# Redesigning a minibinder against a putative cupin-superfamily enzyme from Shinella

Target: MSKSSFHRLHQHGDIVKGMQDIGLSFPDLVLEGNPQEKAHIFYDRPLSQATIGIWESESGTLRFDPYPFDELCIIVEGEVSLVDESGQQDAFKAGDLFIIEKQFRGLWVMPRRLRKFFVELKTA

Starting binder: MEEVLENLSNKFELFIIDAKDIEFYKGDKLKELGAKYVIFISKEKFSDEELKVIKELQKKYPNIKKFENLVVIDLEN

In silico complex, binder last:
């Protein structure tokens, strides 16, 4: 019998340190605003299939061509709209979850501060 | 403000559990975690036994999203 290995995650980051300022992950992709980012990684092991954390951004719009990884997003605060190349769009707000796949091409629109848990899947 | 932050932390709590232990979380056991979301994650593909439990959990928690070696369950919907 094995005991589970489990981790409680906090929406404001590390209990003591909070989140760390990371600036702009994709400065060349910003179309509007100055979406400065903060994050904290709760889970990232060398052999794991995923990186899991909390992420926060100020408002802004980015254009991805393409999005760099498969990612599960769980929205805690704010909202984000995704607009693909065909003009199809959807919006996600606090309490919503969605997957954005590697190869998404389009807009990531944050009309205000956005905070989300994320599960970034590592590619082989 | 501290009360609000504390309540939000409990409300949006996320648990990550190794999928090899998924059998301990059948039935109503997941509700006892006091979290909003649970992620079961495997280093490899889910075993047939793990997939059976995932299937049962999907009937109980219809707001579930699956990847190849990861499943997320919304415990409040």

All structures and binding outcomes here were computed, and none was measured.

## Trial 1: F15V/I16V/I41L/F67Y

Adding F15V/I16V/I41L/F67Y was predicted to tighten binding, making this the best design so far. The starting binder had no reliable placement on the target. Now its Val16 paired backbones with target His7, and its Val15 rested on target Phe6 and Arg8. Binder Leu41 met target Ala50, while binder Tyr67 hydrogen-bonded to target Asp70. No single substitution could be credited.

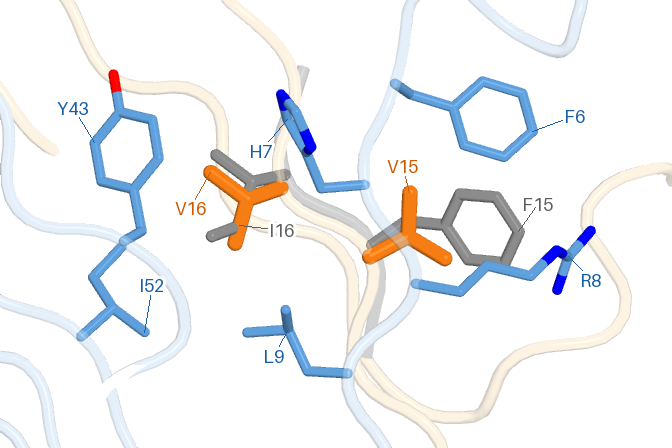
I16V and F15V near target Phe6, His7, Arg8 and Leu9, with old side chains gray, new ones orange and target residues blue. These views use one predicted model apiece and draw its polar contacts as dashes; the text counts only contacts that most of the models share.

## Trial 2: E2R/L5Y/L14Y

With E2R/L5Y/L14Y, the complex was expected to form far less readily, and the variant was dropped. No dependable pose remained. Binder positions 2 and 5 had made no lasting contact, but Leu14 had nestled against target Leu9, Ile74 and Phe117, where tyrosine may have been too bulky.

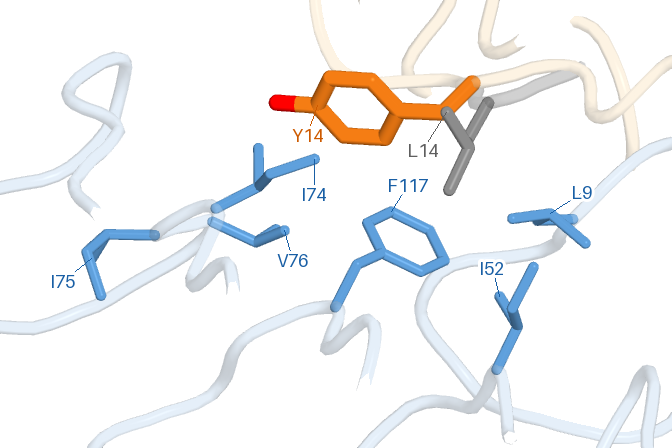
L14Y near target Leu9, Ile74 and Phe117.

## Trial 3: V15A/Y25F/L41V

The complex bearing V15A/Y25F/L41V was modelled as far looser than with the best design so far. Its placement became uncertain. Shortening binder Val15 and Leu41 plausibly removed packing against target Phe6, Arg8 and Ala50, whereas binder Tyr25 had only grazed the target.

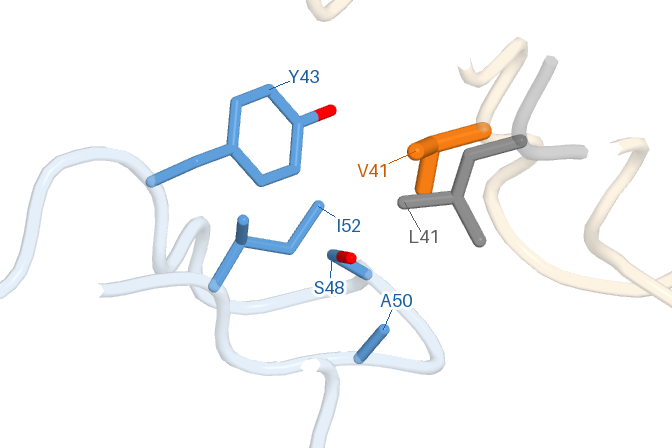
L41V near target Ala50 and Ile52.

## Trial 4: V15W/L41M/E68D

Relative to the best design so far, V15W/L41M/E68D seemed to strongly disfavor complex formation, and the prediction found no settled arrangement. Tryptophan may have crowded binder position 15, while aspartate at 68 kept a negative charge that had sat near target Asp70.

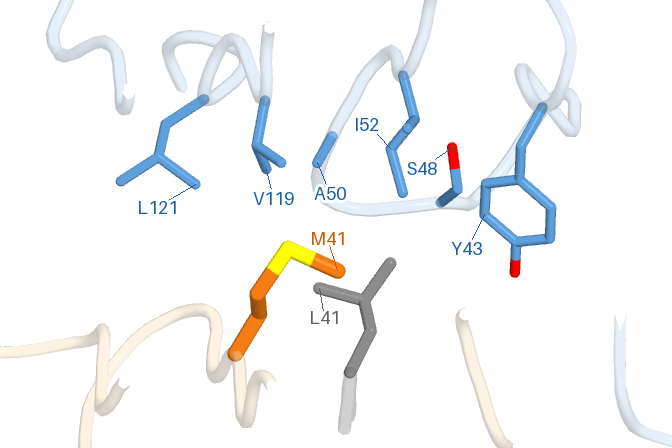
L41M near target Ala50 and Ile52.

## Trial 5: F12P/K65I

Following F12P/K65I, the computed complex was more stable, and both substitutions were kept. Binder residue 12 moved from target Val76 to Arg8, and binder Glu13 gained a backbone hydrogen bond with target Leu9, perhaps because proline reshaped the loop. Binder Ile65 offered target Leu97 a fully nonpolar partner in place of lysine.

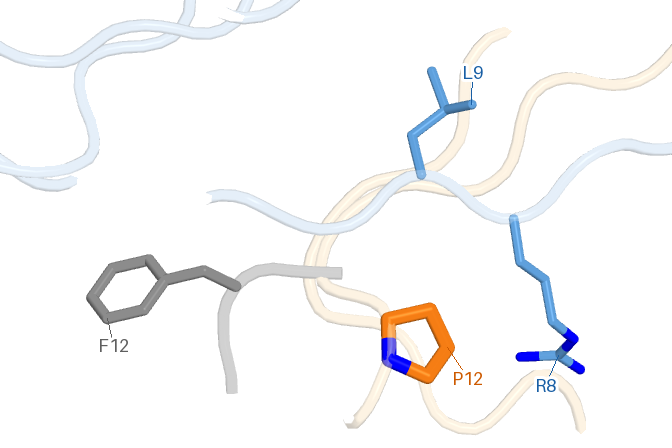
F12P near target Arg8 and Leu9, with the old binder laid onto the new pose.

## Trial 6: N10S/K11N/D18L/Y67K

Adding N10S/K11N/D18L/Y67K was predicted to weaken binding greatly, so it was discarded. Binder Lys67 formed a salt bridge with target Glu101 but lost tyrosine's contact with target Leu121, and binder Glu13 lost its backbone bond. The charge pair apparently could not offset these losses.

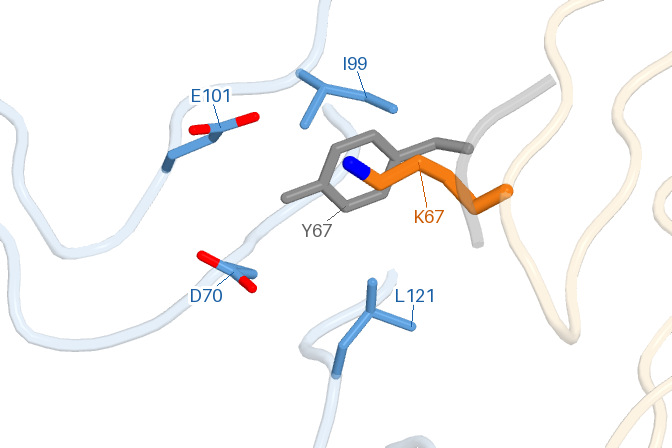
Y67K near target Ile99, Glu101 and Leu121.

## Trial 7: V15L/E68I

With V15L/E68I, the complex was expected to form much less readily, and no credible pose survived. Removing the binder's negative charge near target Asp70 might have helped, but either change could have fitted poorly. Leucine at binder position 15, for instance, favors strands less than valine does.

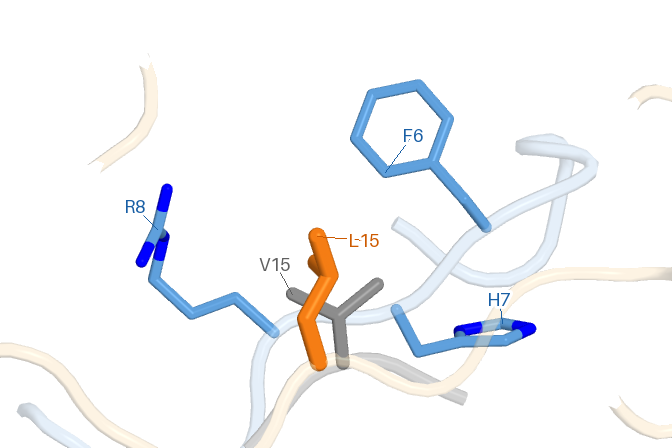
V15L near target Phe6, His7 and Arg8.

## Trial 8: L14K/I17L/Y37H/Y67Q

The complex bearing L14K/I17L/Y37H/Y67Q was modelled as far looser, with no trustworthy placement. Binder Leu14, Tyr37 and Tyr67 had covered nonpolar target residues, including Ile74, Leu97 and Ile99. Their more polar replacements probably suited that surface badly.

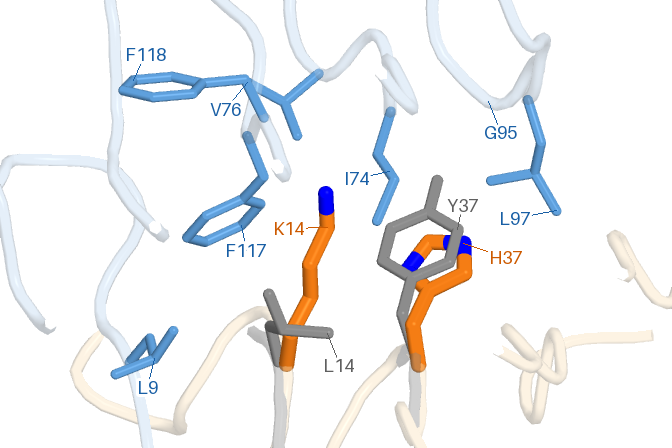
L14K and Y37H near target Leu9, Ile74, Leu97 and Phe117, with the variant laid onto the earlier design's pose.

## Trial 9: S9G/I17E/D74L

In the prediction, S9G/I17E/D74L strongly disfavored complex formation and left the pose unresolved. Binder Ile17 had leaned on target Phe6, whose ring would be a poor neighbor for charged glutamate. The other two positions had made little or no contact.

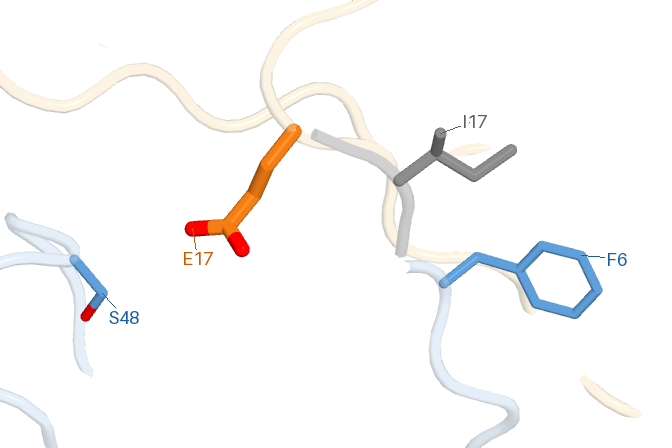
I17E near target Phe6 and Ser48, with the variant laid onto the earlier design's pose.

## Trial 10: P12D/V15L/G34Y/K43Y

Following P12D/V15L/G34Y/K43Y, the computed complex was less stable, and the variant was set aside. Binder Asp12 and Tyr43 made new hydrogen bonds to target Gln11 and Arg45, respectively, and binder Leu15 kept valine's partners. However, binder Glu13 traded its backbone bond with target Leu9 for a salt bridge with Arg8, possibly a poor exchange.

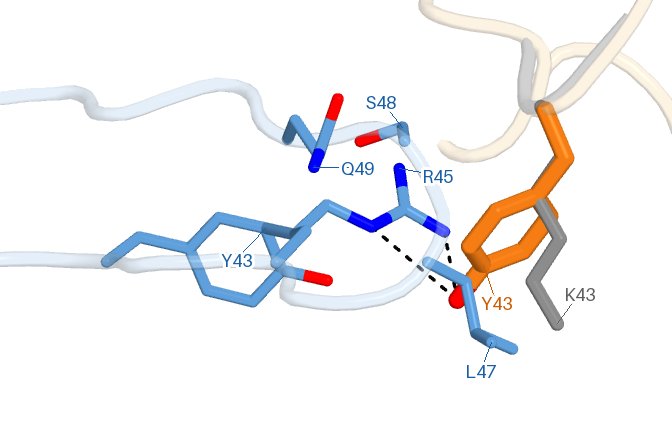
K43Y near target Arg45, Leu47, Ser48 and Gln49.

## Trial 11: S9Y/V15A

Adding S9Y/V15A was predicted to weaken binding, so neither was kept. Binder Tyr9 only brushed target His12, while binder Ala15 lost valine's firm contact with target Phe6 and Arg8. Alanine was probably too short.

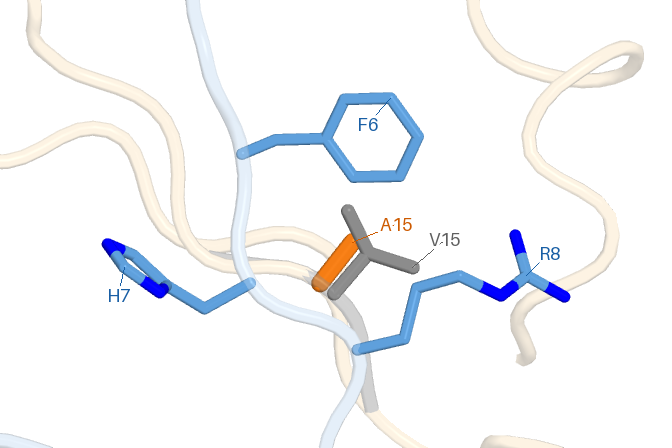
V15A near target Phe6, His7 and Arg8.

## Trial 12: I39V/N63K/E68K

With I39V/N63K/E68K, the complex was expected to form more readily, giving a new best design so far. Binder Lys68 replaced repulsion from target Asp70 with a salt bridge and also lay against target Leu121. Since positions 39 and 63 both lost some contact, charge reversal was the likeliest explanation, though it was not tested alone.

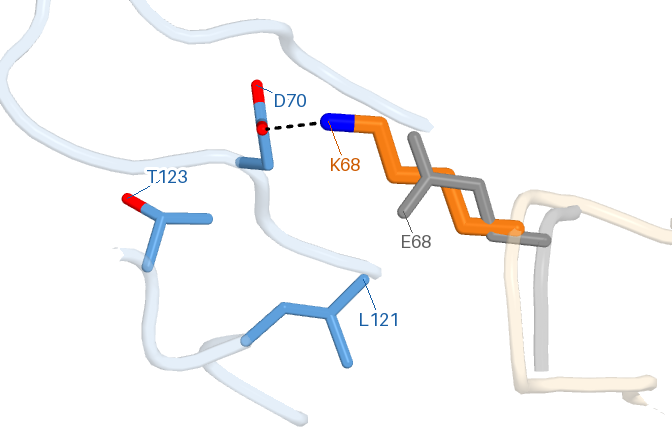
E68K near target Asp70 and Leu121.

## Trial 13: L14F/V15F/V16I

The complex bearing L14F/V15F/V16I was modelled as far looser than with the best design so far. All three larger side chains kept their partners, but binder Leu33 lost its backbone hydrogen bond to target Arg8. The contacts hardly explained so large a drop, although crowding was possible.

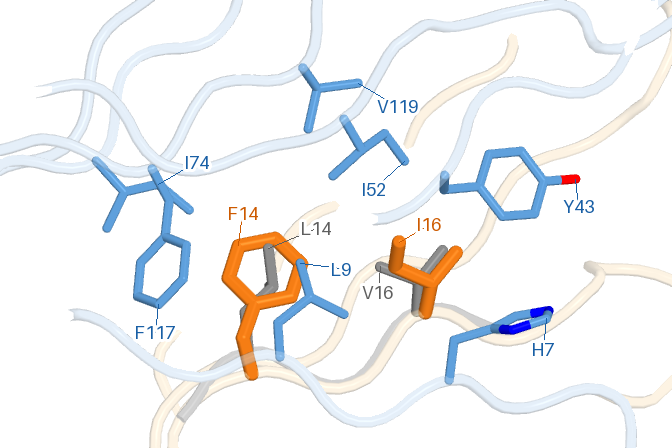
L14F and V16I near target His7, Leu9, Ile52, Ile74 and Phe117.

## Trial 14: E13Y/L14Y/Y67F

Relative to the best design so far, E13Y/L14Y/Y67F was computed to strongly disfavor complex formation. Binder Tyr14 lost both leucine's backbone pairing with target Leu9 and its nonpolar packing, again suggesting a poor fit. Binder Phe67 stayed packed but, lacking a hydroxyl, gave up hydrogen bonds to target Asp70 and Glu101.

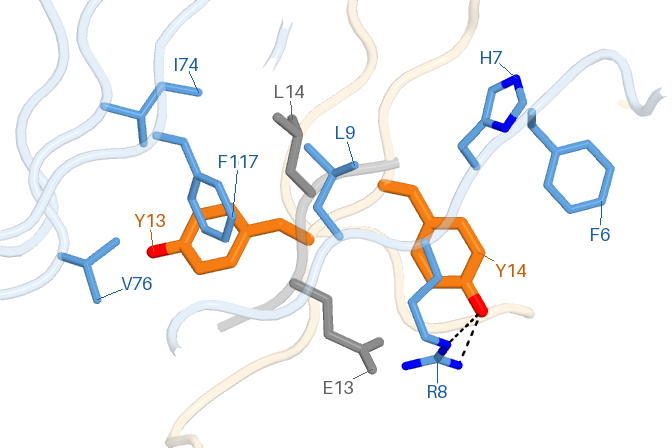
L14Y and E13Y near target Arg8, Leu9, Ile74 and Phe117.

## Trial 15: D21S/K43H/N69D

Following D21S/K43H/N69D, the predicted complex was less stable, and the changes were dropped. Binder His43 gained a backbone hydrogen bond to target Gln49, but binder Ser21 lost aspartate's bond to target Ser5, which may have mattered more. Position 69 remained peripheral.

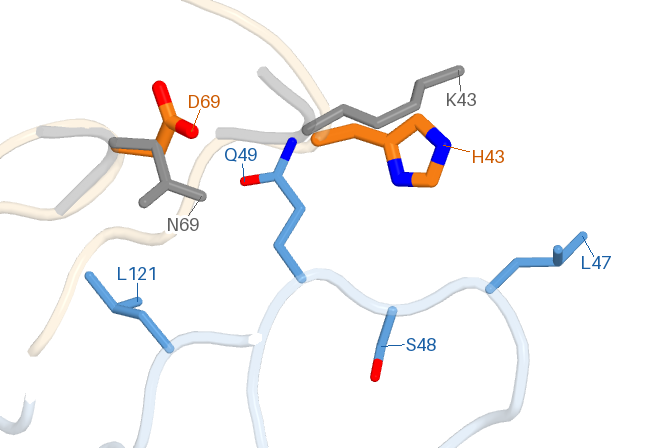
K43H and N69D near target Gln49 and Leu121.

## Trial 16: D18H/L33F

Adding D18H/L33F was predicted to weaken binding sharply, so it was rejected. Binder His18 extended the backbone pairing to target Ser5. Binder Phe33 still met target Phe6 but lost the backbone bond to Arg8, as in trial 13, hinting that this bond mattered.

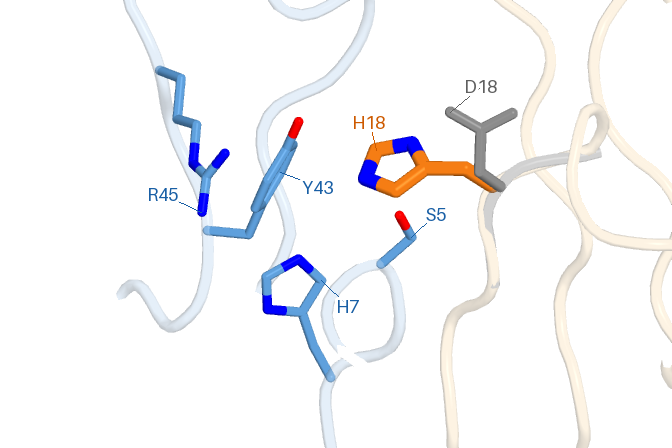
D18H near target Ser5 and Tyr43.

## Trial 17: P12L/F24V/K63L/L70E

With P12L/F24V/K63L/L70E, the complex was expected to form far less readily, and the variant was abandoned. Binder Leu12 reached target Val76, but binder Glu70 lost leucine's contact with target Val119. It also put a charge against target Leu72 and Leu121, probably at a cost in shed water.

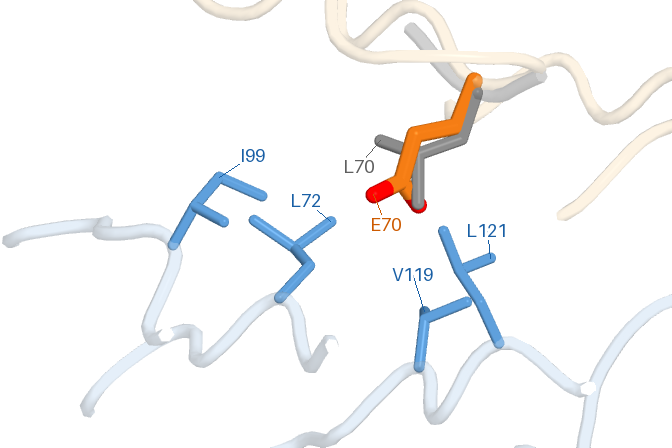
L70E near target Leu72, Val119 and Leu121.

## Trial 18: P12G/E13S/V72A

The complex bearing P12G/E13S/V72A was modelled as tighter, and all three substitutions were kept. Binder Ser13 hydrogen-bonded to target Arg8, whereas glutamate had rested on His10, and glycine may have let the loop adjust. Binder Ala72 gave up target Leu97 but held Leu72. Elsewhere, binder Asp21 and Tyr25 engaged target Ser4.

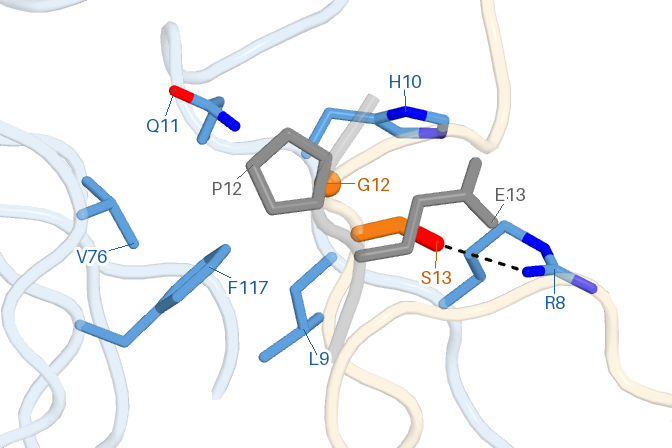
E13S and P12G near target Arg8, His10 and Gln11.

## The final design

Trial 18 gave the overall best design, with a confidently modelled interface and far better predicted binding than the start.

Final binder: MEEVLENLSNKGSLVVIDAKDIEFYKGDKLKELGAKYVVFLSKEKFSDEELKVIKELQKKYPKIIKYKNLVAIDLEN

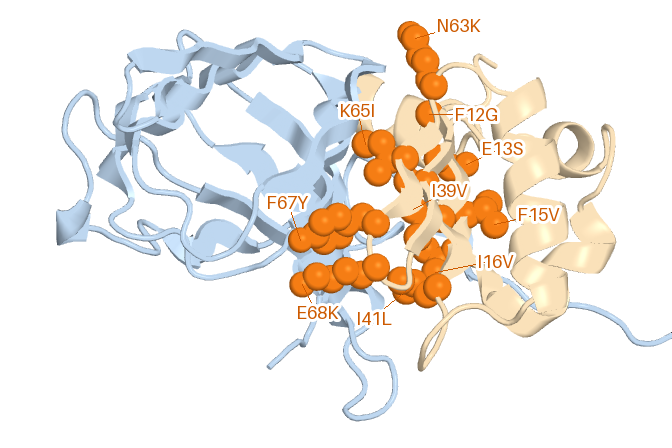
The final complex, with the target pale blue, the binder pale orange and side chains that differ from the start as orange spheres.

## What this target wants from a binder

The predictions favored a binder strand pairing backbones with target His7 and Leu9 through Val16 and Leu14. Modest nonpolar side chains suited it: binder Leu14 against target Leu9, Ile74 and Phe117, Val16 against target Ile52, and Val15 and Ile17 against target Phe6. Binder Ser13 and the backbone of Leu33 held target Arg8, while binder Glu6 and Asn7 bonded to the target loop around His12.

On the neighboring target strands, the models favored hydrophobic cover: binder Tyr37 on Ile74, Ile65 on Leu97 and Ile99, and Leu70 on Leu72, Val119 and Leu121. At the acidic edge, they favored binder Tyr67 for target Glu101 and binder Lys68 for target Asp70.

Because substitutions always came in groups, the cautions are inferences. The predictions argued against aromatics at binder position 14, resizing Val15, charges at 14, 17 or 70, and giving up established backbone bonds for new contacts elsewhere.